The starting design is a nanobody modelled against a C40 family peptidase from Limnohabitans radicicola. It sits on a patch of helix, strand and loop, using all three CDRs and a little of its framework.

Target: MKVTADDVVRTARSWLGTPYHHQGRLKGVGVDCAGLLVGVAQELGLSDFDVMGYTMRPDGESLRRHCDMQMKSITREELAAGDVLLFTFDAHPGHLGILSTPEHLIHAYLPRRKVVEHGMDAWWWAQAAGFYRFPGVH

Starting nanobody: QVQLQESGGGLVQAGGSLRLSCAASGTDFIFDVMGWYRQAPGKERELVAGIQVDGITAYADSVKSRFTISRDNAKNTVYLQMNSLKPEDTAVYYCAAAIYDISGPTYWGQGTQVTVSS

Backbone model:
């Protein structure tokens, strides 16, 4: 069965409101930024995406290495809804989210303590450091 | 109605400093992000610096180490300390703030002129 970008977005939206929990993987119960990607990939049968070795406070380079191993790296020009954004901050932990439209992000957002969807702004684009597509998405 | 009001702009010699302030009024909520953008004549508006409610910051490469953003959540106010100013920093500086909600707008101030003379 082929998984579409629309399937990814629909599945990601089913996680909206899931409380933030470090290393959480359970819809409606608790999830972190990596856990959201894992949960979406598993729901869609895309792979055993989840990564052992992922630490409690991964920096952006650690997250990049995991993304490089588990997903297809794409260019900014190829980026579309359903794709994954890796964000890095100077001297801060990295972050992950899923693009729901060309201009909206779904992610587990710690200040709001839950999965949210909101418009991308220059602040988030400035932190974008990697672009990825789930394997098996057409 | 939410309003953002900038202050602290003006004329300054190269190498000098200015401190911009932006106070939000007309709301009880705390913004997820507040920040500063600037626009020089004939150029696109660009992000200068932003700060999340939890204190995480980001800066344009052109201003790193010279500018410092901070915020006071109790006062709903964001600040930009601008040091070692250069003529290329001349622009209208706009305060911006957002609540992360799919239907939430970005709010903008009316802008304050910063002019750096050589």
């Amino acid at each position: 069965m082929k998984v579409t970008a629309d399937d990814v977005v629909r599945t990601a939206r089913s996680w909206l409101g899931t409380p933030y929990h470090h290393q959480g993987r359970l819809k409606g119960v608790g999830v972190d930024c990596a856990g959201l990607l894992v949960g979406v990939a598993q729901e869609l049968g895309l792979s055993d995406f989840d990564v052992m070795g992922y630490t409690m406070r991964p920096d952006g380079e650690s997250l990049r290495r995991h993304c490089d191993m588990q997903m297809k790296s794409i260019t900014r020009e190829e980026l579309a809804a359903g794709d994954v954004l890796l964000f890095t901050f100077d001297a801060h932990p990295g972050h992950l989210g899923i693009l729901s439209t060309p201009e909206h992000l779904i992610h587990a957002y710690l200040p709001r303590r839950k999965v949210v969807e909101h418009g991308m702004d220059a602040w988030w684009w400035a932190q974008a450091a990697g672009f990825y597509r789930f394997p098996g998405v057409h | 109605q939410v309003q953002l009001q900038e202050s602290g702009g003006g004329l300054v010699q190269a190498g000098g400093s200015l401190r911009l302030s932006c106070a939000a009024s007309g709301t009880d909520f705390i913004f997820d992000v507040m920040g500063w953008y600037r626009q020089a004549p004939g150029k696109e508006r660009e992000l200068v610096a932003g700060i999340q409610v939890d204190g995480i910051t980001a800066y344009a490469d052109s201003v790193k180490s010279r500018f410092t953003i901070s915020r006071d959540n109790a006062k709903n106010t964001v600040y930009l300390q601008m040091n070692s100013l250069k003529p290329e920093d001349t622009a209208v500086y706009y305060c911006a703030a957002a609540i992360y909600d799919i239907s939430g707008p970005t709010y903008w101030g009316q802008g304050t002129q910063v002019t750096v003379s050589s």

All structures and outcomes here are model-based predictions, and none has been checked in the lab. Numbering runs sequentially along each chain, with no antibody scheme.

The binder's V33, Q52, I56 and A58 gather around the target's W123, while Y100 and I102 in CDR3 lie against a neighbouring stretch of strand. Two salt bridges join binder D32 to target R112 and binder K64 to target D90. Each mutant changes the binder and is compared with the template, the best design so far.

The first substitution is A to S at position 98, where the CDR3 alanine makes no steady contact. With it, the binder is predicted to hold the target more avidly. The serine hydrogen-bonds to the target's D121, and binder I56 picks up contact with target P93. A small hydroxyl probably suits the nearby carboxylate without crowding it. This mutant becomes the template.

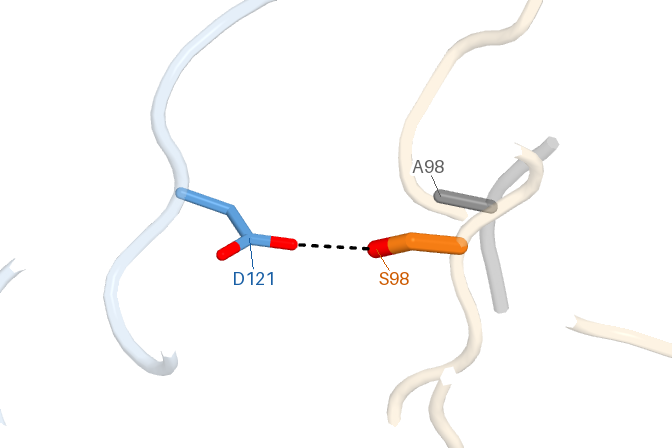
A to S at position 98 beside target D121, with the old side chain gray, the new one orange and target residues blue. These views use one predicted model apiece and draw its polar contacts as dashes; some don't hold up in repeat predictions, and the text doesn't count them.

Next is Y to P at position 100. The tyrosine rests against the target's Y109, H118, D121 and W124, and hydrogen-bonds to the last two. The variant's predicted interaction loses a great deal of strength, and no reliable pose emerges. This template apparently cannot make up for the lost ring and hydrogen bonds.

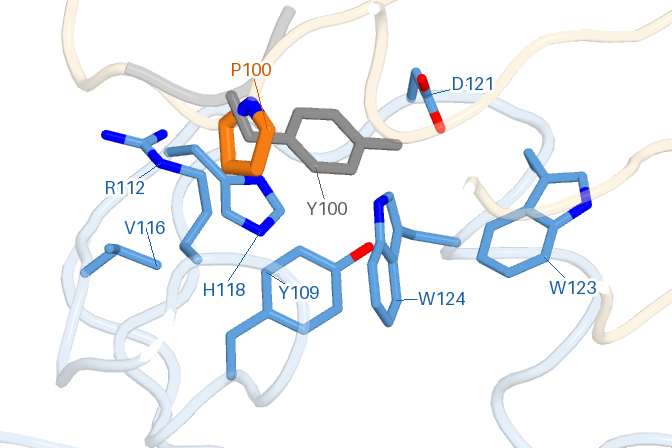
Y to P at position 100, with target Y109, H118, D121 and W124.

One step back along CDR3 comes I to Y at position 99, where the isoleucine only grazes target R112. This sequence is predicted to bind far more loosely, with no dependable placement. So light a contact does not explain the drop, though a larger ring might disturb the loop.

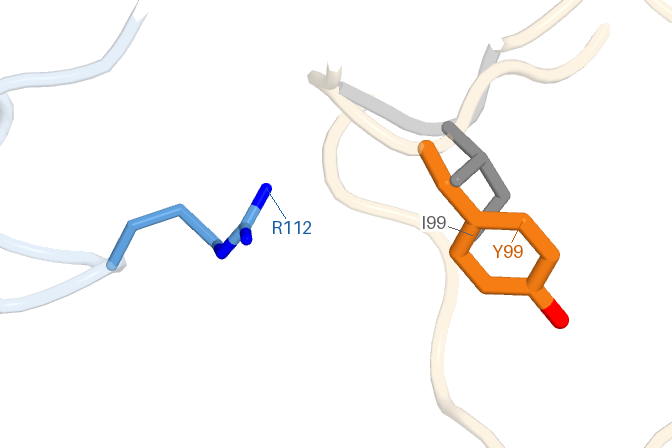
I to Y at position 99, near target R112.

In CDR2, G to A at position 50 replaces a glycine that just brushes target W123. The binder is expected to be far less avid, and its position becomes uncertain. There may be no room beside the tryptophan for even a methyl group.

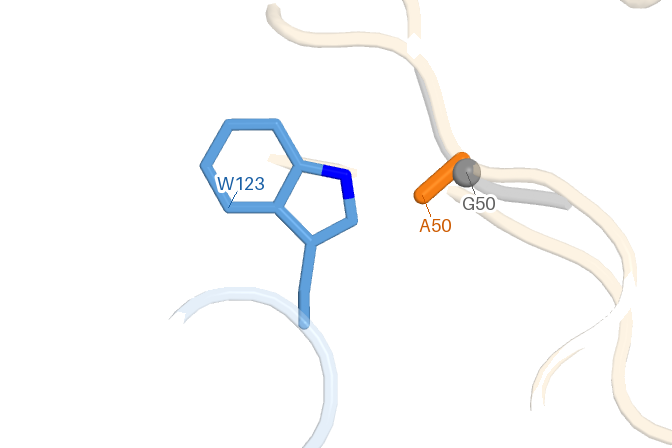
G to A at position 50, near target W123.

A to D at position 58 changes a CDR2 residue nestled against the target's W123 and Q127. The modelled interaction weakens sharply and has no convincing pose. A carboxylate pressed against a tryptophan would give up water for little return, which is a plausible cause.

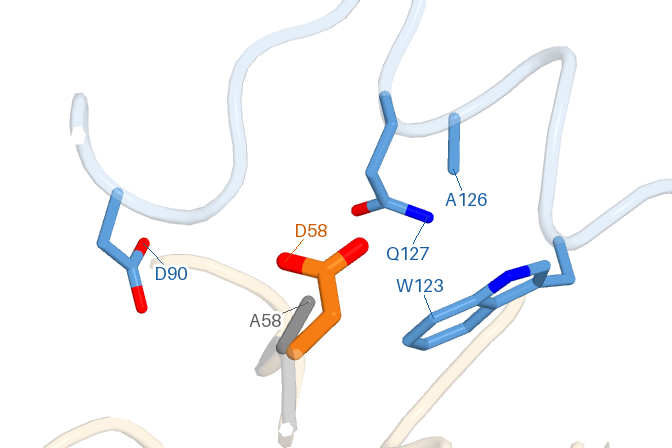
A to D at position 58, overlaid on the template's pose, with target W123 and Q127.

Y to G at position 100 removes the side chain that spans target Y109, H118, D121 and W124. Predicted binding is far looser, with no settled arrangement. Glycine offers nothing in place of the tyrosine's contacts and may also slacken the loop.

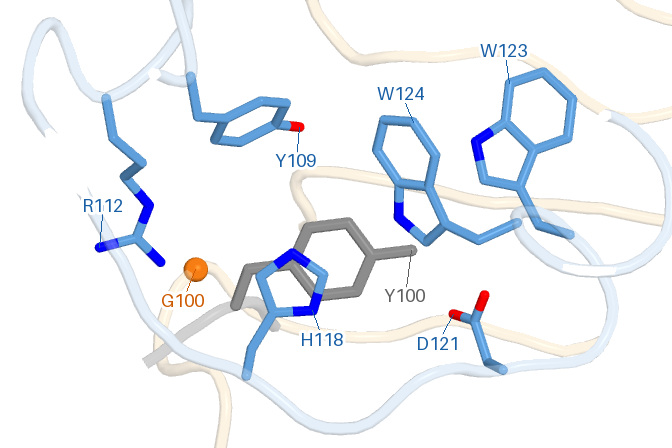
Y to G at position 100, overlaid on the template's pose, with target Y109, H118, D121 and W124.

The next mutant pairs A to E at position 58 with Y to N at position 100, altering both the alanine against target W123 and the tyrosine against target W124. It is expected to bind far less avidly, and cannot be placed with confidence. Either change could be responsible, although the acid at 58 echoes the earlier aspartate.

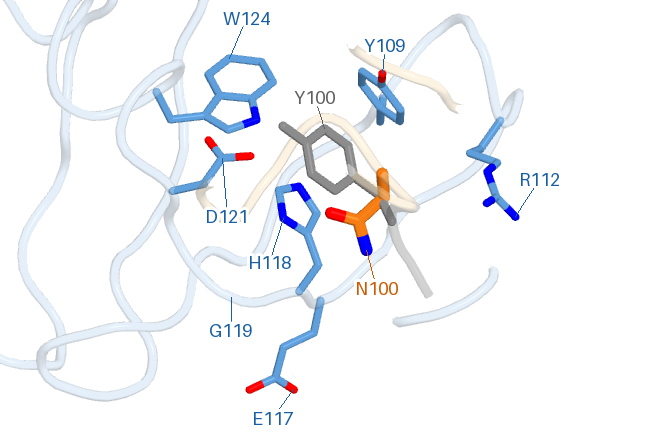
Y to N at position 100, overlaid on the template's pose, with target Y109, H118, D121 and W124.

I to S at position 56, where the CDR2 isoleucine leans on target F89 and P93, comes with Y to T at position 100. The computed interaction loses much of its strength and lacks a trustworthy pose. Both substitutions shrink a packing side chain, and their effects cannot be separated.

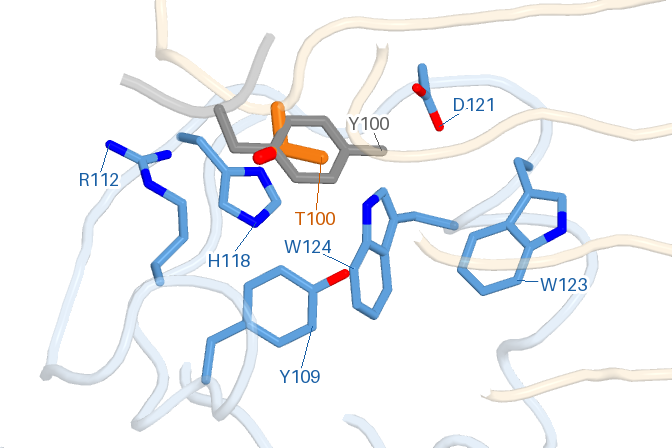
Y to T at position 100, with target Y109, H118, D121 and W124.

G to R at position 50, beside target W123, is combined with Y to V at position 100, against target H118 and its neighbours. The sequence is predicted to bind much more loosely, again without a clear pose. If alanine is too large at 50, arginine should be too, but valine may share the blame.

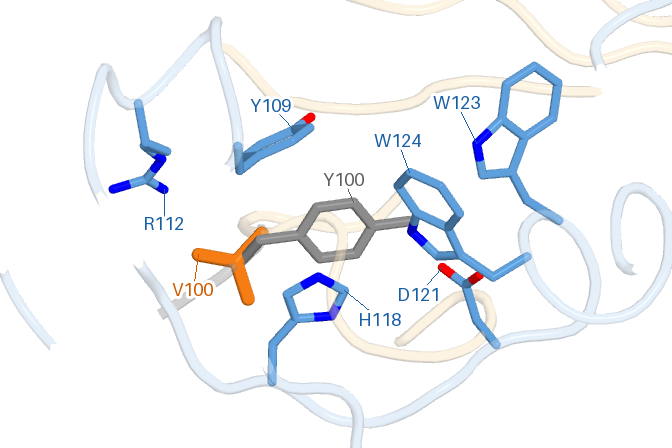
Y to V at position 100, overlaid on the template's pose, with target Y109, H118, D121 and W124.

The same two sites now take G to F at position 50 and Y to G at position 100. Expected avidity falls steeply, and the binder finds no reliable seat. Glycine at 100 was already costly alone, so this says little about the phenylalanine. The template still carries only S98.

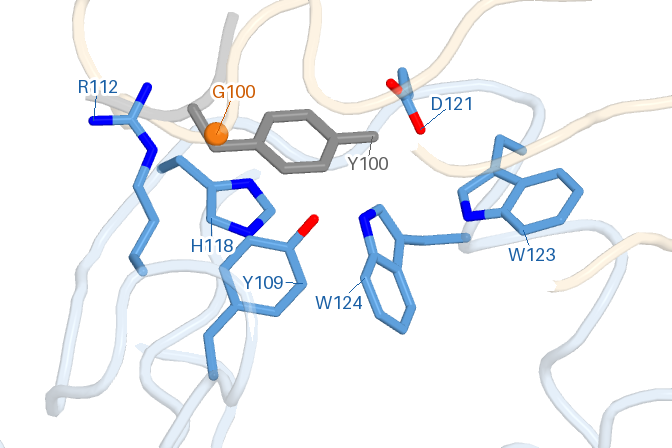
Y to G at position 100 in the double mutant, overlaid on the template's pose, with target Y109, H118, D121 and W124.

Y to T at position 59 replaces a CDR2 tyrosine with no lasting target contact. The variant's predicted interaction gains strength. The threonine hydrogen-bonds to target D90 through both backbone and side chain. Binder T57 also gains hydrogen bonds to D90, one of them backbone to backbone, and binder D32 now touches target Y109. The shorter, strand-favouring residue probably lets this edge of CDR2 settle against the target's loop. T59 joins S98 in the template.

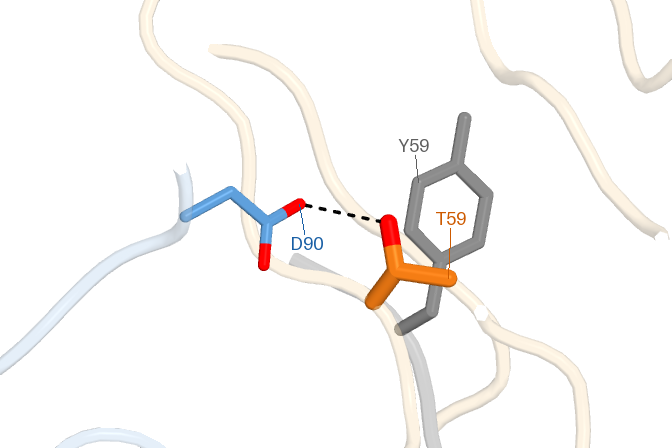
Y to T at position 59, beside target D90.

Now Y to P at position 100 is paired with P to K at position 105. The tyrosine still contacts target Y109, H118, D121 and W124, while the proline at 105 has no steady partner. The sequence containing both is predicted to bind more tightly, and becomes the template.

The new P100 tucks against the target's Y109, R112 and H118, while K105 only skims target D121. Binder D101 gains a backbone-to-backbone hydrogen bond with target G119, the backbone of binder I102 bonds to target H104, and binder D32 bonds to target Y109. CDR3 seems to have resettled, trading side-chain bonds for backbone ones. The same proline fared badly before, so context matters, but the difference could come from K105, the removal of P105, the inherited T59, or a combination.

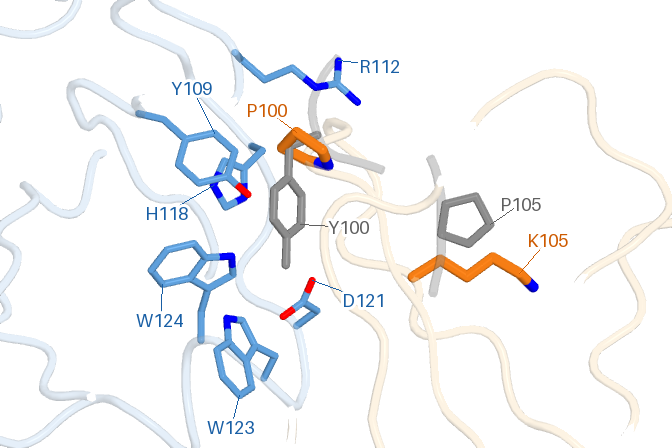
Y to P at position 100 and P to K at position 105, with target Y109, R112, H118 and D121.

T to H at position 57 comes with K to G at position 105. The threonine holds target D90 by backbone and side chain, and the lysine lightly touches target D121. With these, the binder is expected to be less avid. H57 keeps only the backbone bond, and G105 makes no regular contact. Binder D32, Y37 and L47 also lose links to target Y109, W123 and A126, respectively. Losing the threonine's hydroxyl or loosening CDR3 could each contribute, and neither is carried forward.

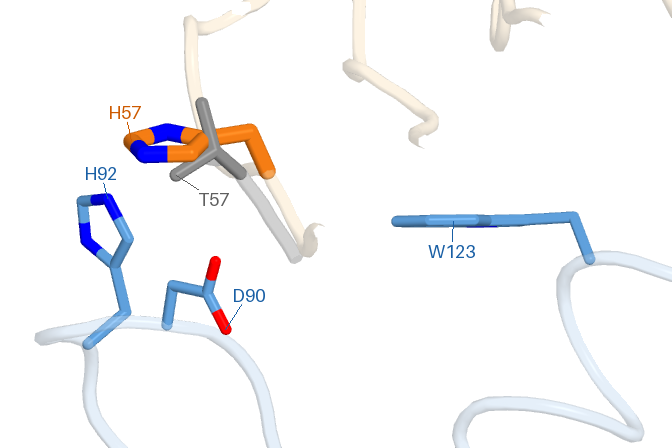
T to H at position 57, with target D90, H92 and W123.

P to S at position 100 replaces the proline lying against target Y109, R112 and H118. The modelled interaction keeps about the template's strength. Serine still touches H118 and hydrogen-bonds to target W124. The backbone of binder I99 gains a bond to target R112, while binder D32 loses its bond to Y109. Gains and losses appear to cancel, and the template keeps its proline.

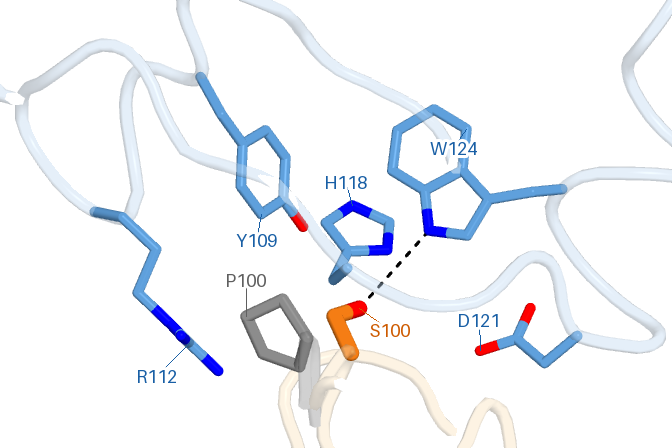
P to S at position 100, with target Y109, R112, H118 and W124.

In CDR1, D to N at position 32 changes the aspartate that pairs with target R112 and hydrogen-bonds to target Y109. Binding is predicted to be far looser, with no credible pose. Asparagine has nearly the same shape, so the missing charge is the likely cause.

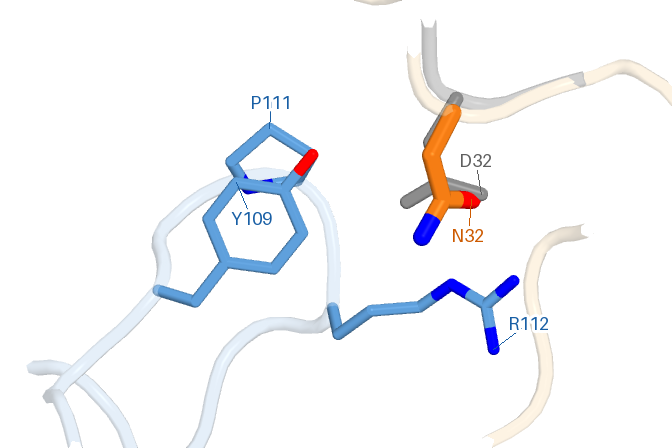
D to N at position 32, overlaid on the template's pose, with target Y109, P111 and R112.

I to R at position 102 alters a CDR3 residue that rests on target H104 and bonds to it through the backbone. The binder is expected to be much less avid. Arginine keeps both contacts and adds a salt bridge to target E117, but it also lands near the like-charged target R13. Meanwhile, binder D32 loses its salt bridge to target R112, and binder V53 leaves target P111. The new ion pair probably cannot pay for the repulsion and these losses.

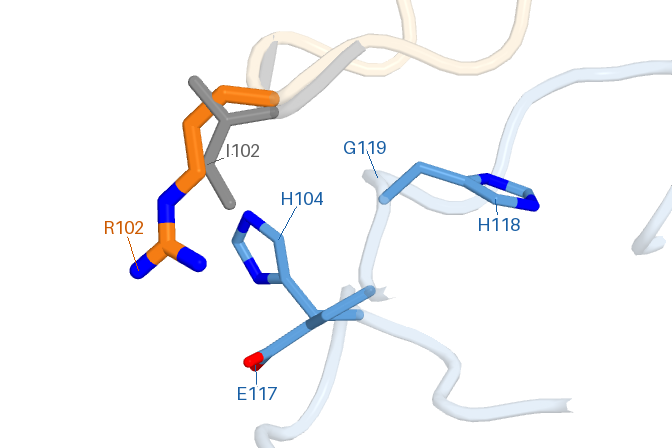
I to R at position 102, with target H104, E117, H118 and G119.

The best design overall is therefore the template carrying T59, S98, P100 and K105. It has a confidently modelled interface and is predicted to bind far better than the start.

Final nanobody: QVQLQESGGGLVQAGGSLRLSCAASGTDFIFDVMGWYRQAPGKERELVAGIQVDGITATADSVKSRFTISRDNAKNTVYLQMNSLKPEDTAVYYCAASIPDISGKTYWGQGTQVTVSS

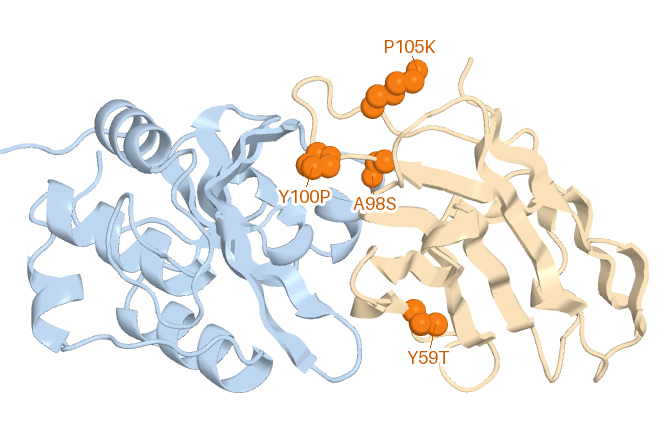
The final complex, with the target pale blue, the binder pale orange and the side chains that differ from the start as orange spheres.

Against this target, the predictions favor a close, uncharged fit around its W123 and F89, supplied by binder V33, L47, Q52, I56 and A58, with glycine kept at 50. They favor an acid at binder position 32 for target R112, a small hydroxyl at 98 for target D121, and threonines at 57 and 59 to join K64 around target D90. In CDR3, they favor backbone hydrogen bonds to target G119 and H104, with isoleucine at 102. Position 100 depends on its setting: tyrosine outdoes every replacement in the early template, while proline or serine serves once T59 and K105 are present. The changes to avoid are added bulk at 50, tyrosine at 99, an acid at 58, loss of charge at 32, and arginine at 102 near the target's R13.